A tyrosine on one of the target's helices stands out at this site, with residues from two loops of the starting binder gathered around it. The target is a nucleoside-diphosphate sugar epimerase from Burkholderiales, and the binder is a nanobody.

Target sequence: MNSTNARTFGAGSRRDVCRTQSATSTPEIESLDIPATILRPAYFMQNERMVQQVIQGYGVYPVPIGSAGVAMIDARDIADVAVAELLRRDRAPVPLPRATLELVGPERLTGASVVRIWSAALGREVTYGGDDVAAFEGQMASMAPSWLAYDMRLMMAGIQKFGMHGADGAADRLQAMLGRPLRKYTDFVKQAIAAS

Starting nanobody: QVQLQESGGGLVQPGGSLRLSCAASGLSIIGKISSWYRQAPGKERELVATTNILGNRAQYADSVKGRFTISRDNAKNTVSLQMNSLKPEDTAVYYCNLTKVVGAVATNYWGQGTQVTVSS

Every structure and effect described here comes from a computed prediction of the interface, not from measurement. Numbering runs sequentially along each chain and follows no antibody scheme.

That tyrosine is the target's Tyr58, which the nanobody meets with CDR1 and CDR3. CDR3 also reaches the target's helical Ala135, Gln139 and Met143, while CDR2 lies against its loop residues Glu125 and Thr127. Each mutant is built from, and compared with, the best design so far, which we call the template.

Would you expect isoleucine in place of Val101, together with glutamate in place of Gly103, to help this binder engage the target? No, the pair should hinder engagement. In the template's CDR3, Val101 rests on the target's Tyr58 and Val60, while Gly103 grazes its Val51, Val54, Pro62 and Phe136. The mutant cannot be placed reliably. A charge among such nonpolar neighbours may be costly, but this mutant cannot separate the two substitutions.

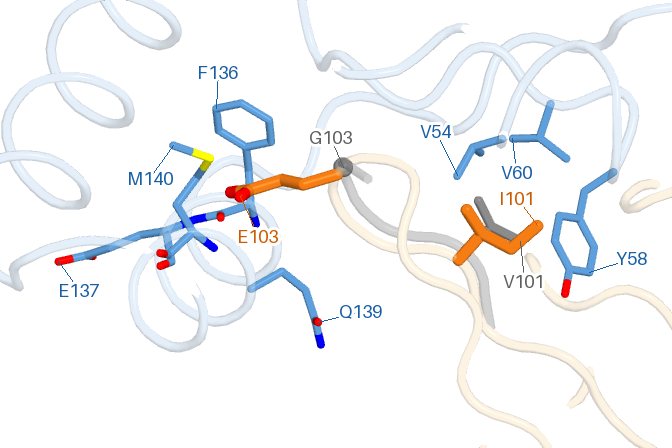
Isoleucine in place of Val101 and glutamate in place of Gly103 are overlaid on the template's pose, with old side chains gray, new ones orange, and target residues including Tyr58, Val60 and Phe136 blue. Throughout, dashed lines are the polar contacts of just the one model drawn; the text follows the consensus of the predictions, so the two can differ.

Can you tell whether valine in place of Thr99 damages the interface? It likely benefits binding. Either side chain at this CDR3 position lies against the target's Tyr58, and exchanging a hydroxyl for a methyl plausibly suits the aromatic ring. Val99 joins the template.

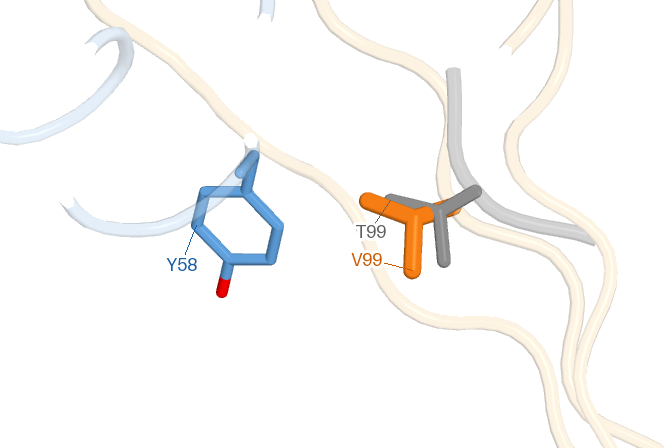
Valine replaces Thr99 beside the target's Tyr58.

Is aspartate in place of Ile53 bad news for binding? Yes, predicted binding suffers badly. Ile53 in CDR2 nestles against the target's Val60, Thr127 and Gly129, whereas the mutant has no dependable pose. A short, charged side chain probably cannot supply that nonpolar packing.

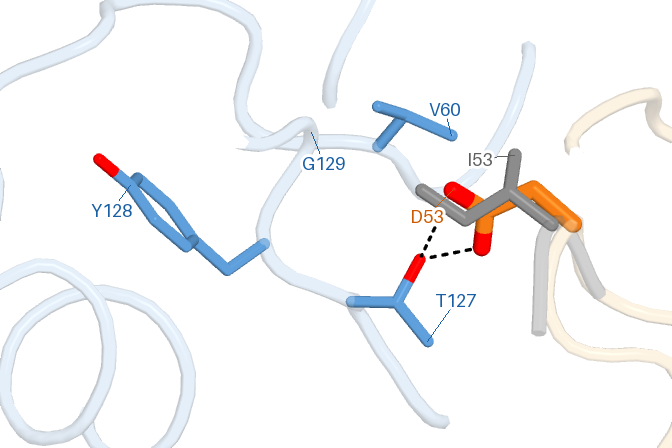
Aspartate replaces Ile53 near the target's Val60, Thr127 and Gly129.

Which would you call lysine in place of Arg57: beneficial, detrimental or neutral? Neutral, by prediction. This CDR2 position still touches the target's Glu125 but loses its salt bridge, and the binder's Ile53 loses contact with the target's Gly129. Neither contact seems essential, though the template keeps Arg57.

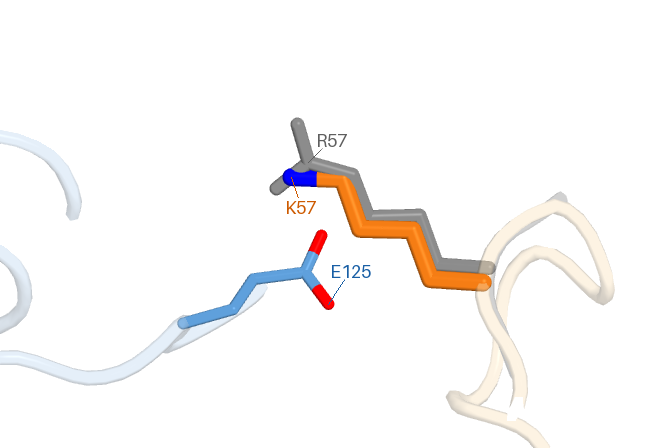
Lysine replaces Arg57 beside the target's Glu125.

Would you expect tyrosine in place of Ala106 to help engagement? No, it should hinder it severely. The methyl of Ala106, in CDR3, sits against the target's Tyr58, and with the substitution the binder's placement becomes uncertain. There may be no room for a ring.

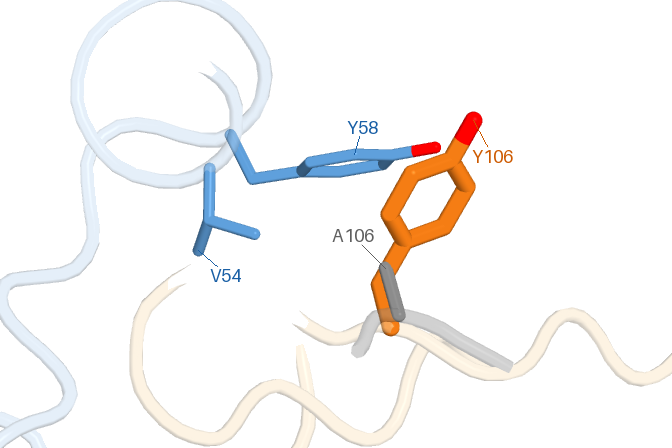
Tyrosine in place of Ala106 is overlaid on the template's pose near the target's Val54 and Tyr58.

Can you tell whether tyrosines in place of both Ile33 and Asn52 damage the interface? Binding likely suffers greatly. Ile33 in CDR1 leans on the target's Tyr58 and Val60, and Asn52 in CDR2 hydrogen-bonds to its Glu125. No trustworthy arrangement emerges for the mutant, so either ring, or both, could be responsible.

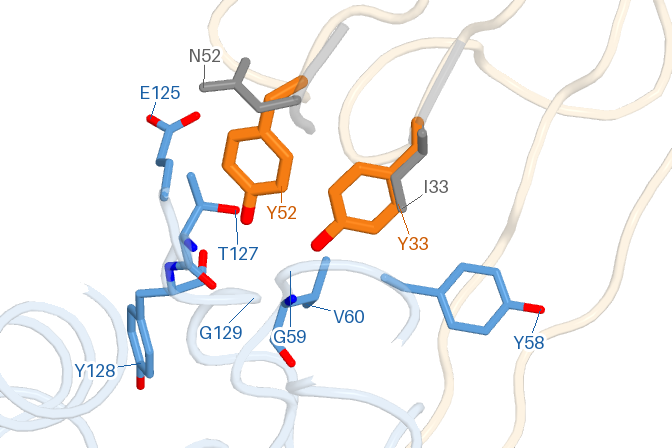
Tyrosines in place of Ile33 and Asn52 are overlaid on the template's pose near the target's Tyr58, Val60, Glu125 and Thr127.

Is glutamine in place of Asn52 bad news? Yes, predicted binding falls sharply, and the pose is no longer dependable. Glutamine keeps the amide but adds a methylene, which suggests that the hydrogen bond to the target's Glu125 needs asparagine's exact reach.

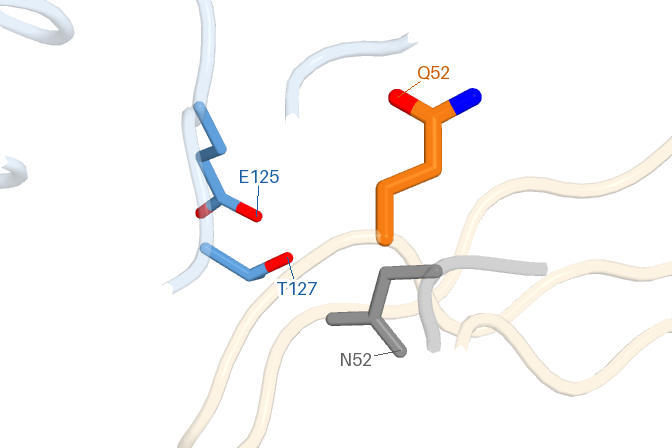
Glutamine replaces Asn52 near the target's Glu125 and Thr127.

Is histidine in place of Asn52, with tyrosine in place of Arg57, beneficial, detrimental or neutral? Strongly detrimental, as modelled. Both original residues hold the target's Glu125, by a hydrogen bond and a salt bridge respectively. Rings may fit poorly around that carboxylate, but the mutant's contacts are uncertain and neither substitution can be singled out.

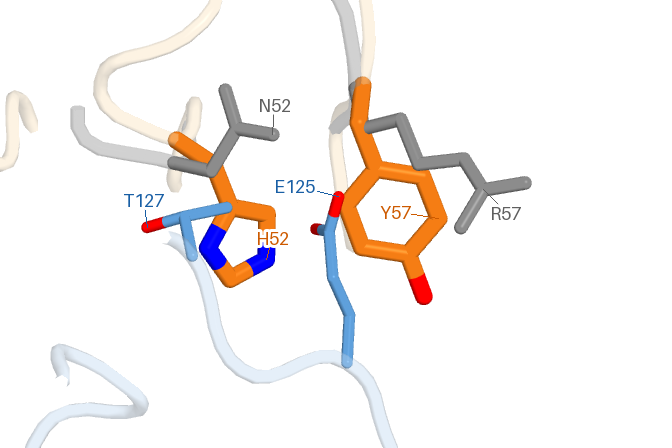
Histidine in place of Asn52 and tyrosine in place of Arg57 are overlaid on the template's pose near the target's Glu125 and Thr127.

Would you expect aspartate in place of Asn52 to help? No, it should greatly hinder engagement, and no convincing complex is found. Aspartate matches asparagine in size, but presumably offers the target's Glu125 a repelling charge where there was a hydrogen-bond donor. Length and chemistry both appear to matter here.

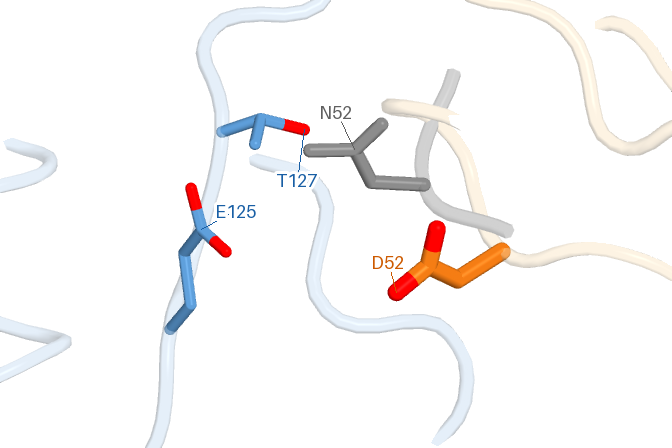
Aspartate replaces Asn52 near the target's Glu125 and Thr127.

Can you say whether arginine in place of Ala106 damages the interface? Binding likely suffers heavily. Alanine's contact with the target's Tyr58 gives way to an unsettled pose. Arginine and tyrosine differ chemically but are both large, so crowding is the simplest inference.

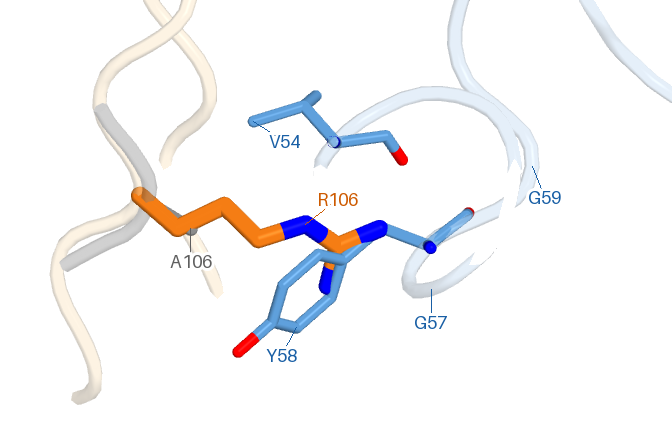
Arginine in place of Ala106 is overlaid on the template's pose near the target's Val54 and Tyr58.

Is leucine in place of Val102 bad news? Yes, computed binding drops steeply. Val102 in CDR3 fits against the target's Ala135 and Gln139, while the mutant cannot be positioned with confidence. Leucine is also nonpolar, so its extra length or different branching may be the trouble.

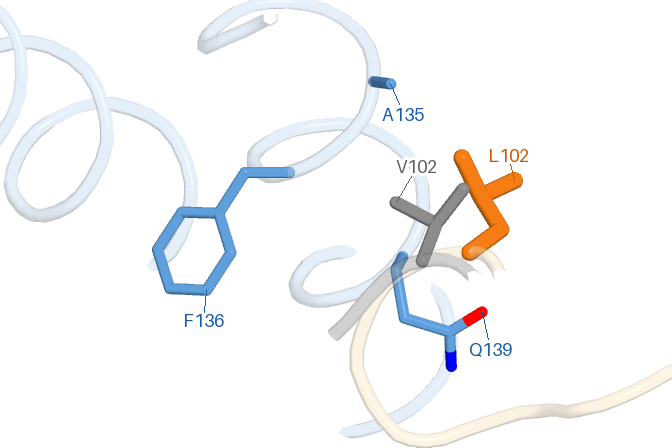
Leucine replaces Val102 near the target's Ala135, Phe136 and Gln139.

How would you class tyrosine in place of Val102: beneficial, detrimental or neutral? Highly detrimental, the prediction says. Again no reliable contacts succeed valine's packing on the target's Ala135 and Gln139. This helical surface seems to prefer a compact partner.

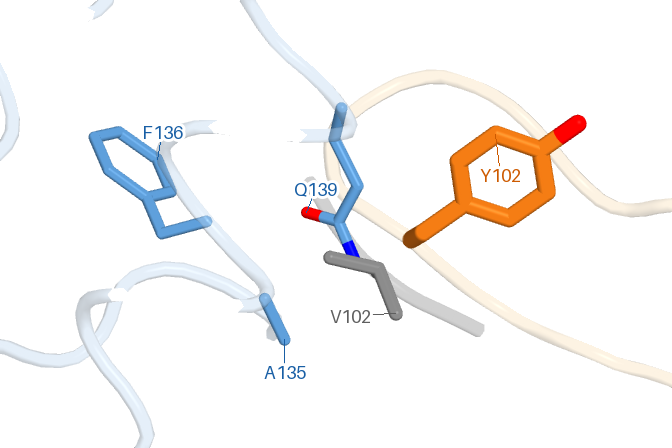
Tyrosine replaces Val102 near the target's Ala135, Phe136 and Gln139.

Would you expect tyrosine in place of Gly103 to help engagement? Yes, it should help greatly. Where glycine only brushes the surface, tyrosine packs among the target's Met50, Val51, Val63, Phe136 and Met140. The ring appears to fill a vacant hydrophobic pocket, which would also be a poor home for the earlier glutamate. Tyr103 enters the template.

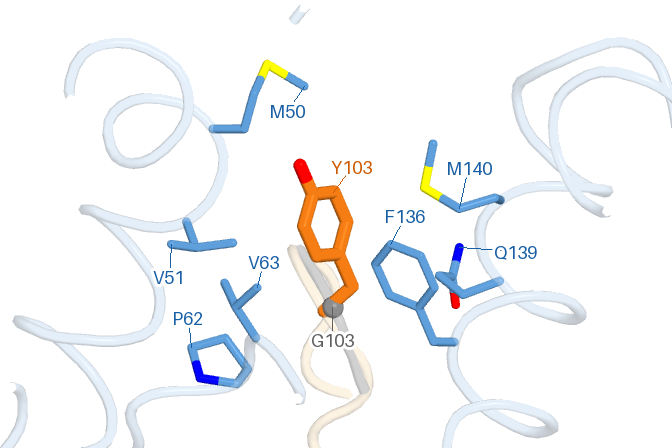
Tyrosine replaces Gly103, shown with the target's Met50, Val51, Val63, Phe136 and Met140.

Can you tell whether arginine in place of Ile33, with phenylalanine in place of Tyr103, damages the interface? Binding likely suffers. Arg33 hydrogen-bonds to the backbone of the target's Tyr58 but gives up isoleucine's packing on Tyr58 and Val60. Phe103 keeps the pocket contacts and adds the target's Gln139, while the binder's Val101 gains the target's Val54. The lost packing is a plausible cause, although the missing hydroxyl cannot be excluded.

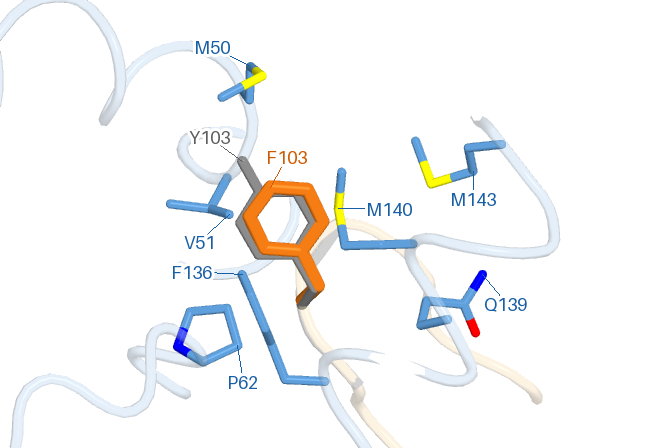
Phenylalanine replaces Tyr103, shown with the target's Met50, Val51, Phe136, Gln139 and Met140.

Is threonine in place of Arg57, with histidine in place of Asn108, bad news? No, good news: predicted binding rises. Thr57 trades the salt bridge with the target's Glu125 for a hydrogen bond. In CDR3, Asn108 hardly reaches the target's Tyr58, whereas His108 lies against it and hydrogen-bonds to it. Either substitution could account for the gain, and both enter the template.

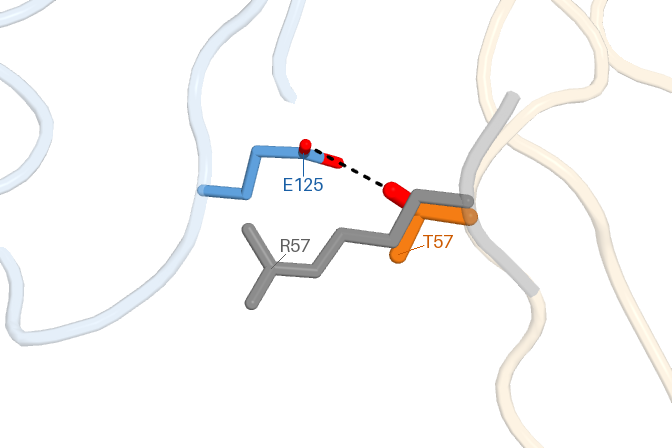
Threonine replaces Arg57 beside the target's Glu125.

Is isoleucine in place of Val101, on its own, beneficial, detrimental or neutral? Neutral, as computed. Isoleucine keeps the contacts with the target's Tyr58 and Val60 and adds Val54 to no evident advantage, so Val101 stays. This points toward glutamate as the problem in the first mutant, though the template has changed since then.

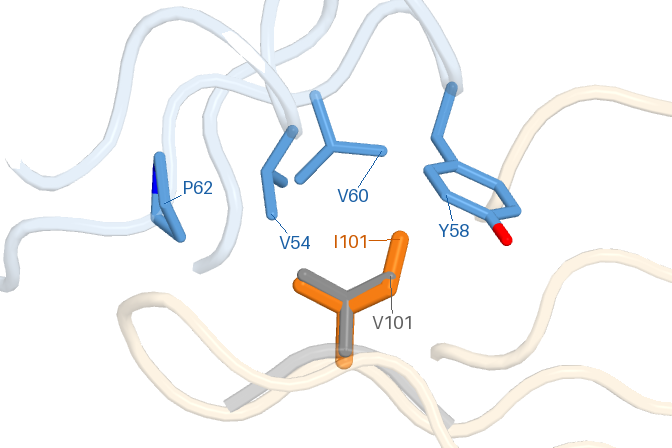
Isoleucine replaces Val101 near the target's Val54, Tyr58, Val60 and Pro62.

Would you expect threonine in place of Val105 to help? No, modelled engagement seems unaffected. Threonine preserves this CDR3 contact with the target's Gln139 and adds a hydrogen bond, which perhaps only repays the cost of taking its hydroxyl out of water. Val105 stays.

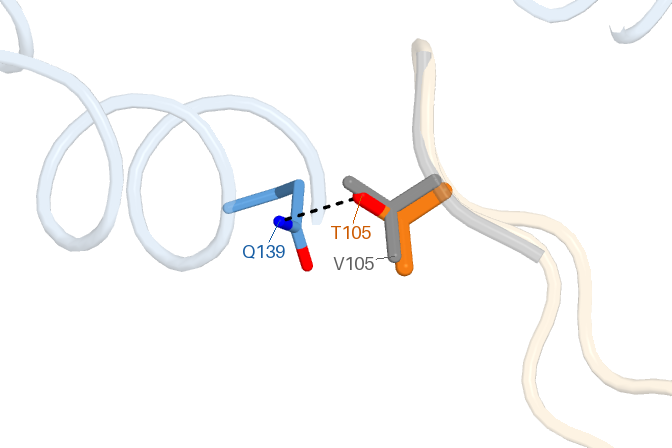
Threonine replaces Val105 beside the target's Gln139.

The best design overall therefore carries Thr57, Val99, Tyr103 and His108. It is predicted to bind far better than the starting nanobody, and its interface is modelled with confidence.

Final nanobody: QVQLQESGGGLVQPGGSLRLSCAASGLSIIGKISSWYRQAPGKERELVATTNILGNTAQYADSVKGRFTISRDNAKNTVSLQMNSLKPEDTAVYYCNLVKVVYAVATHYWGQGTQVTVSS

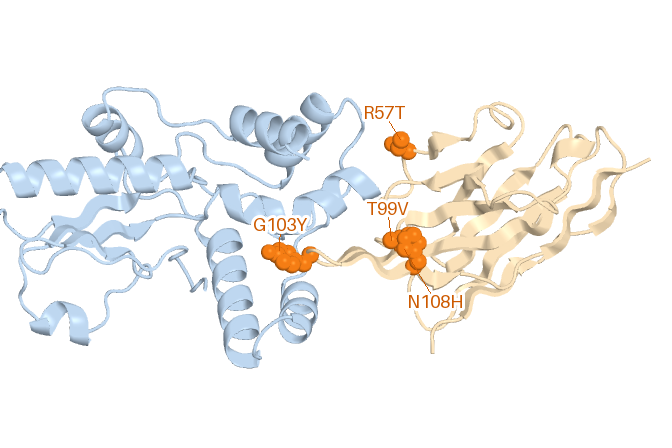
The final complex shows the target in pale blue and the binder in pale orange, with side chains that differ from the start as orange spheres.

What, then, does this target want from a binder? The predictions favor an aromatic ring at binder position 103, with tyrosine the best supported, in the pocket formed by the target's Met50, Val51, Val63, Phe136 and Met140. Around the target's Tyr58 and Val60, they favor nonpolar side chains: Ile33, Ile53, Val99, and valine or isoleucine at 101. Facing the target's Glu125, they favor asparagine at 52, while 57 needs no positive charge, at least when Thr57 comes with His108 against Tyr58. Position 105 accepts valine or threonine.

The predictions argue against enlarging the binder's Val102 or Ala106, lengthening Asn52, or putting an acidic side chain at 52, 53 or probably 103. Bulk appears to pay where the target leaves a hollow, and to cost where a small side chain already fits.